Target, a bacterial acylphosphatase: MENEATVPAGREASMTETNETRRYLVTGRVQGVGFRWFVEHAAVQLGLAGWVRNRADGRVEVLASGPRQKLHDLYVELKKGPRASRVDNVEVEDAAPETNLKSFRIEGTW

Starting design, a minibinder of 79 residues: MEREEDREERELIERFRRAEQYLDEKNREFNRAKTAEEIIRIIAELRQEILVGGYDSRELAFFNTFIKVLKKRVAELLQ

The two are predicted to dock like this:
Amino acid sequence: MENEATVPAGREASMTETNETRRYLVTGRVQGVGFRWFVEHAAVQLGLAGWVRNRADGRVEVLASGPRQKLHDLYVELKKGPRASRVDNVEVEDAAPETNLKSFRIEGTW
Amino acid sequence: MEREEDREERELIERFRRAEQYLDEKNREFNRAKTAEEIIRIIAELRQEILVGGYDSRELAFFNTFIKVLKKRVAELLQ
């Protein structure tokens, strides 16, 4: 009652989902192929907040916050990638929540 | 001579590159924008590019999603 994070979802009684935050690192031919815009589209359709950026090492980094199921759906989309890309690997890790994430954005720098 | 499949693939890649370059420029403008009026101008430019840019449904999805993001920021600034 006092803490939403400690109240487990009931089998049938509760549809409340807690927000989680994950970081994704996408490896492959993933820069210069519209990948960041593909990610923004997927994240907005899924209702996720966060950001995406190109990394200097050639990977694409995504931070996303939202329900666990939507974060898994994003993972599935990242594994596909846009048509011009080749996704070799998607690493996923839990991440600390970022405050004041209200929408999804493409970061201006890496 | 190029095969037809190779030509189609090259043309697809070039179209994605043009769309990405244009969208990246507008995203930089959006990140610098400080007023709703500036963002509304960016939305108008995006709509014009949609009309004349020759994009297919895949690129258009990116443009339309970006416009949704911009409209949300305008609403927040005008509250």

The site centers on a target helix carrying Arg36, Trp37, Phe38, Glu40, His41 and Val44, beside two target loops, Gly32 to Gly34 and Pro82 to Ala84. The binder meets it with helices 1 and 3.

Every structure here, and every gain, loss or tie, is a computed estimate rather than a measurement. Each step makes substitutions in the template, meaning the best binder so far, and is compared with it.

## Step 1: F16Y/L23M

In binder helix 1, Phe16 has no lasting contact with the target, while Leu23 rests on target Trp37. What happens with tyrosine and methionine in their places?

Prediction: Computed binding goes up sharply, and this design becomes the template. Met23 stays on target Trp37, and Tyr16 settles against target Val33, Pro82, Arg83 and Ala84. Binder Leu12 adds target Ala84, while binder Glu9 and Ile13 engage target Arg29. Better coverage of the loops probably helps, though this step cannot divide the credit between the substitutions.

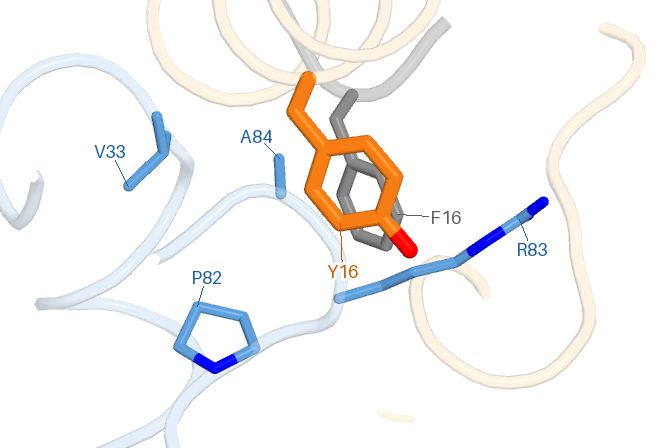
F16Y, with the old side chain in gray, the new one in orange, and target Val33, Pro82, Arg83 and Ala84 in blue. Dashes in these pictures mark polar contacts in a single prediction; the text counts only contacts that most of the models share.

## Step 2: L12A/F62W

Binder Leu12, in helix 1, lies against target Arg83 and Ala84. Binder Phe62, in helix 3, meets target Trp37, Phe38 and His41. What comes of shrinking the first and enlarging the second?

Prediction: The variant comes out far behind. Ala12 only grazes target Arg83, and Trp62 trades target His41 for Gly34. Binder Ile13 loses target Arg29, and binder Asp56 loses a salt bridge to target Arg83. Either lost packing or an oversized ring could be responsible.

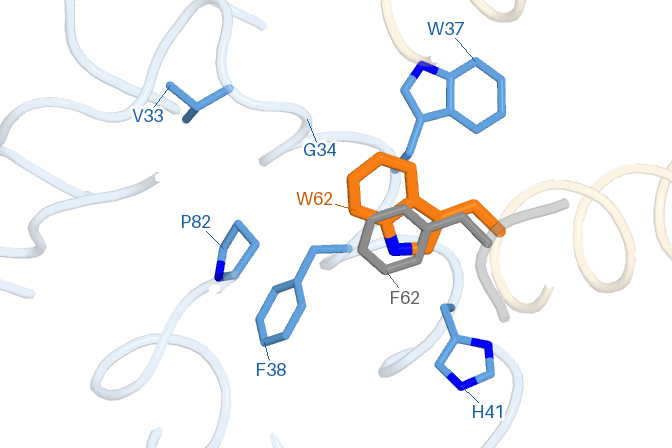
F62W among target Gly34, Trp37, Phe38 and His41.

## Step 3: N31K

Asn31, in binder helix 1, makes no consistent target contact. How does a longer, positively charged lysine fare?

Prediction: Computed binding goes down steeply, and the binder can no longer be placed reliably on the target. The contacts do not explain why.

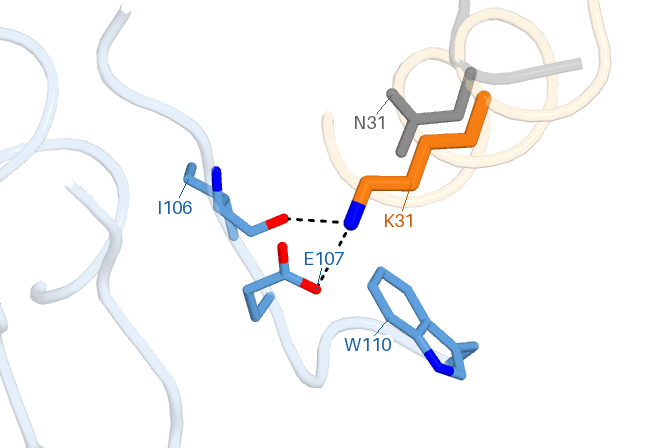
N31K near target Ile106, Glu107 and Trp110.

## Step 4: F62Y

Binder Phe62 sits among the rings of target Trp37, Phe38 and His41. What does adding a hydroxyl do?

Prediction: It leaves the design far behind the template. Tyr62 touches the same three residues, but binder Tyr16 and Asp56 lose target Arg83, and binder Ile13 loses target Arg29. This aromatic cluster may have no room for anything larger or more polar than phenylalanine.

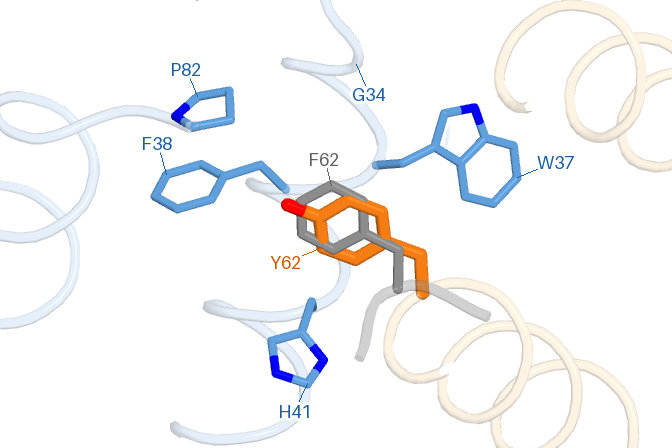
F62Y beside target Trp37, Phe38 and His41.

## Step 5: D24W

Asp24, in binder helix 1, forms a salt bridge with target Arg36 and a hydrogen bond with target Trp37. What follows when it becomes tryptophan?

Prediction: Computed binding goes down heavily, and no dependable model of the complex emerges. A bulky, neutral ring cannot replace the carboxylate in either interaction, which is the likely cause.

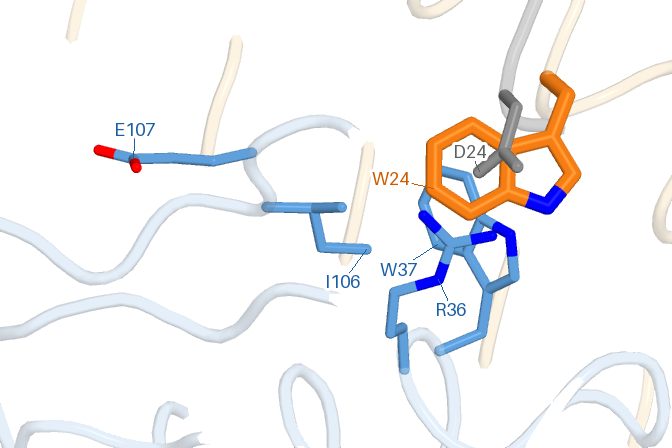
D24W with target Arg36, Trp37, Ile106 and Glu107.

## Step 6: F66Y

Phe66, in binder helix 3, leans on target Trp37. How does tyrosine compare?

Prediction: Tyrosine comes out behind. It still touches target Trp37, so the contacts offer no clear reason; the hydroxyl may be partly buried without a partner.

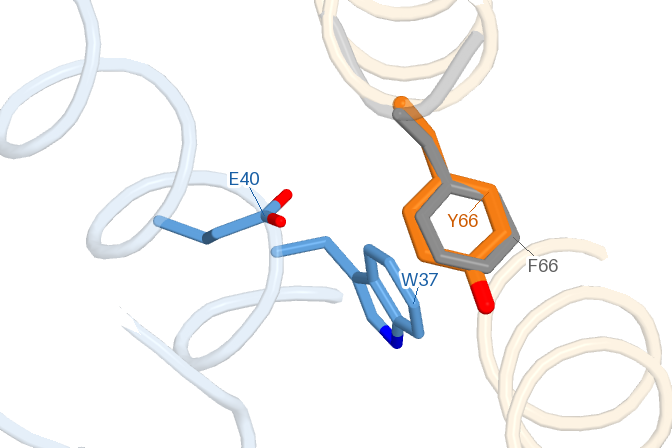
F66Y next to target Trp37 and Glu40.

## Step 7: E9D/Y16V

In binder helix 1, Glu9 pairs with target Arg29, and Tyr16 covers target Val33, Pro82, Arg83 and Ala84. What if both side chains are shortened?

Prediction: Computed binding holds about level, and the template is kept. Asp9 loses the salt bridge, while Val16 retains only target Val33 and Ala84. This suggests that the bridge is dispensable and that a small hydrophobic group can serve at 16, although the two effects could offset each other.

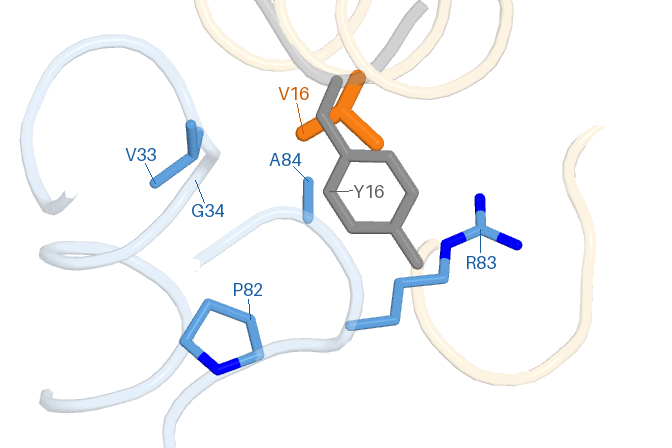
Y16V facing target Val33, Pro82, Arg83 and Ala84.

## Step 8: R17Q/F66I

Arg17, in binder helix 1, just brushes target Gly32, and binder Phe66 rests on target Trp37. Where do glutamine and isoleucine leave the design?

Prediction: It comes out far behind, with its position on the target uncertain. Losing the aromatic ring against target Trp37 is a plausible cause, but neither substitution is tested alone.

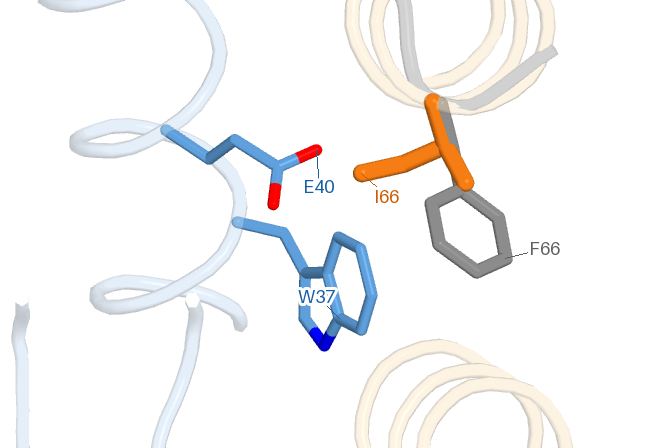
F66I, laid onto the template's pose, near target Trp37 and Glu40.

## Step 9: L12F

Binder Leu12 contacts target Arg83 and Ala84. What is the effect of a larger, aromatic side chain?

Prediction: Computed binding goes down a long way. Phe12 keeps both contacts, and binder Lys72 gains a hydrogen bond to the backbone of target Lys102. However, binder Tyr16 loses target Arg83 and Ala84, and binder Ile13 loses target Arg29. The new ring probably crowds its neighbors.

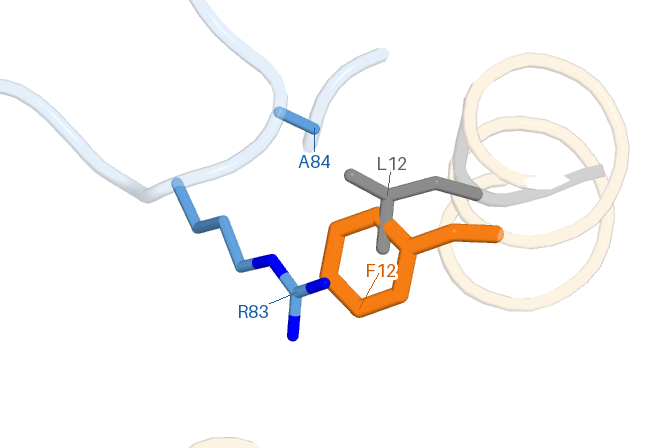
L12F against target Arg83 and Ala84.

## Step 10: R17G

Binder Arg17 makes only glancing contact with target Gly32. What happens when its side chain is removed?

Prediction: The glycine variant comes out ahead and becomes the template. Gly17 likewise hardly meets target Gly32, but binder Glu20 gains a hydrogen bond to the backbone of target Val33. Glycine usually destabilizes helices, yet here the lost bulk may let helix 1 sit closer to the target loop.

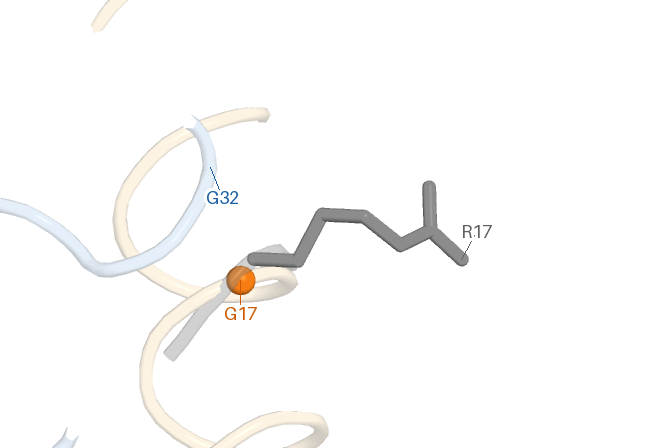
R17G near target Gly32.

## Step 11: E2D

Glu2 lies in a loop at the start of the binder, with no regular target partner. What does the shorter aspartate change?

Prediction: The two designs come out roughly even, so the template stands. Asp2 has no partner either, and keeping the same charge away from the interface presumably alters little.

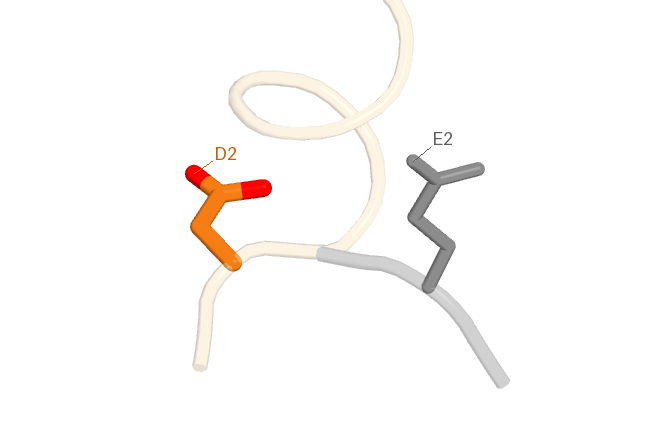
E2D, with the old binder laid onto the new pose and no target residue close enough to draw.

## Step 12: L12A/R32A

In binder helix 1, Leu12 lies on target Arg83 and Ala84, while Arg32 has no stable target contact. How do two alanines fare?

Prediction: Computed binding goes down markedly. Binder Ala12 only skims target Ala84, binder Ala32 stays uninvolved, and binder Glu20 loses its bond to target Val33. Reduced packing at 12 seems the likelier cause, though an indirect effect from binder position 32 is possible.

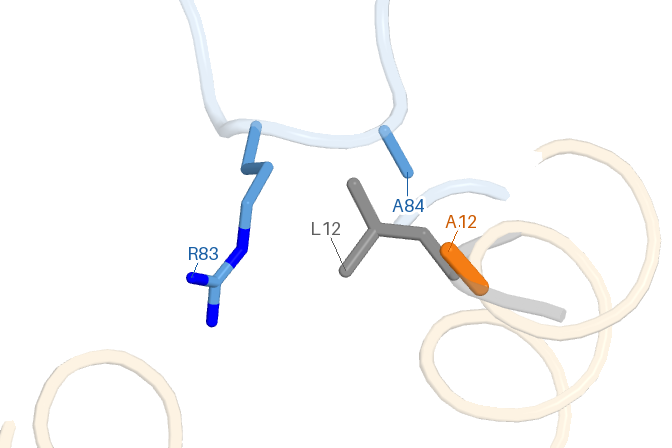
L12A beside target Arg83 and Ala84.

## Step 13: N31K/D56E

Binder Asn31 lacks a steady target partner, and Asp56, in a binder loop, forms a salt bridge with target Arg83. What do lysine and glutamate bring?

Prediction: The pair comes out far behind and yields no trustworthy bound arrangement. N31K does the same alone in step 3, so it may suffice here, leaving the effect of D56E unknown.

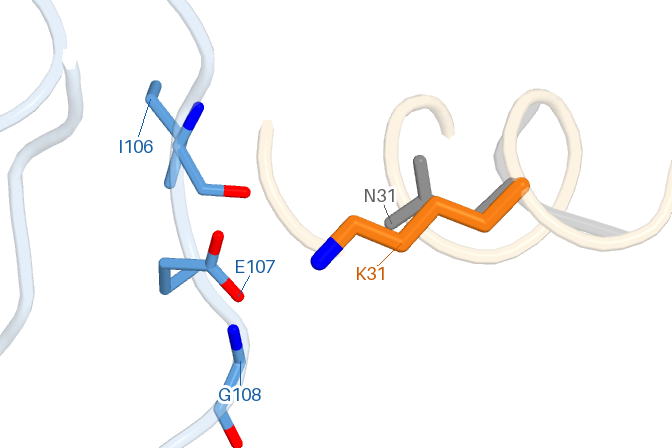
N31K, laid onto the template's pose, near target Ile106, Glu107 and Gly108.

## Step 14: Y16F

Binder Tyr16 spans target Val33, Pro82, Arg83 and Ala84. What results from removing its hydroxyl?

Prediction: Computed binding goes down. Phe16 keeps all but target Arg83, while binder Asp56 loses its salt bridge and binder Glu20 its bond to target Val33. The hydroxyl may help seat a large ring here. It does not seem essential in itself, since valine, together with E9D, holds level in step 7.

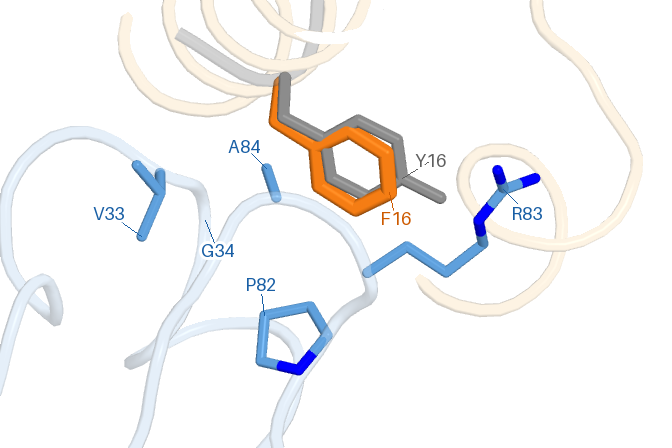
Y16F with target Val33, Pro82, Arg83 and Ala84.

## Step 15: L12A/V69I

Binder Leu12 rests on target Arg83 and Ala84, and Val69, in binder helix 3, scarcely reaches target Glu40 and Val44. What is the net effect of trimming one and extending the other?

Prediction: The design comes out far behind. Ile69 now packs against target Glu40 and Val44, but Ala12 keeps only faint contact with its partners. Binder Tyr16, Glu20 and Asp56 lose target Pro82, Val33 and Arg83, respectively. All three designs containing L12A fall far back, which implicates it without isolating it.

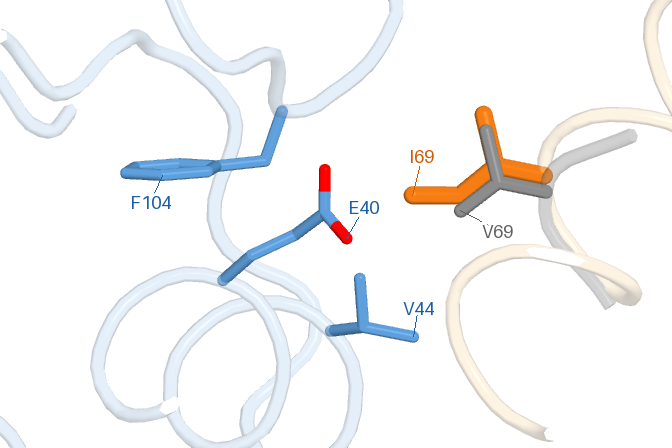
V69I near target Glu40, Val44 and Phe104.

## Step 16: D24L/A61Q

Binder Asp24 bonds with target Arg36 and Trp37, while Ala61, in binder helix 3, lightly touches target His41. How do leucine and glutamine compare?

Prediction: Computed binding goes down sharply, and the binder's placement is unresolved. As in step 5, the missing carboxylate is the likely reason, though A61Q may contribute.

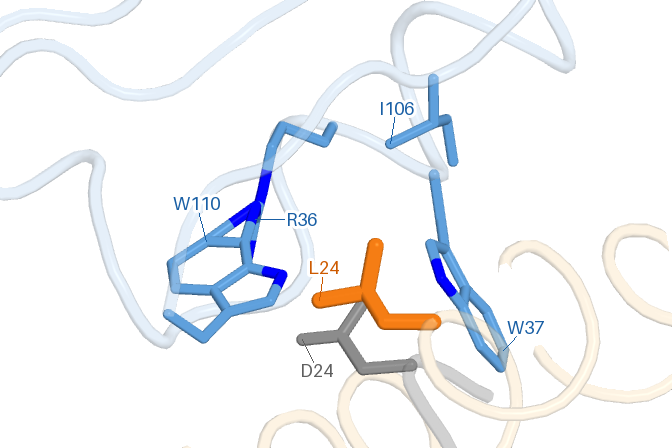
D24L, laid onto the template's pose, with target Arg36, Trp37, Ile106 and Trp110.

## What the target wants

The best design overall is the template from step 10. It carries F16Y/R17G/L23M and comes out far ahead of the start in the prediction, with a confidently modelled interface.

Final design: MEREEDREERELIERYGRAEQYMDEKNREFNRAKTAEEIIRIIAELRQEILVGGYDSRELAFFNTFIKVLKKRVAELLQ

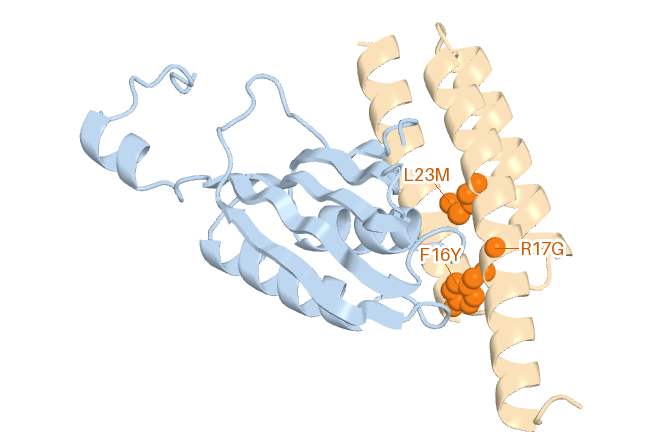
The whole final complex, with the target pale blue, the binder pale orange and the side chains that differ from the start as orange spheres.

The predictions favor a binder that surrounds target Trp37, here with Met23, Asn27, Phe62 and Phe66, and supplies a carboxylate at 24 for target Arg36 and Trp37. Binder Thr65, never varied, extends the contact to target Glu40, His41 and Val44.

At the target loops, they favor a medium-sized hydrophobic leucine at binder position 12, tyrosine over phenylalanine at 16, where valine also appears tolerated, and glycine over arginine at 17. In the final model, binder Glu20 bonds to the backbone of target Gly32 to Gly34 and pairs with target Arg36, while binder Asp56 pairs with target Arg83.

They disfavor tyrosine at binder positions 62 and 66, phenylalanine at 12, lysine at 31 and hydrophobic replacements for Asp24. Alanine at 12, tryptophan at 62 and isoleucine at 66 also look best avoided, although each appears only alongside another substitution.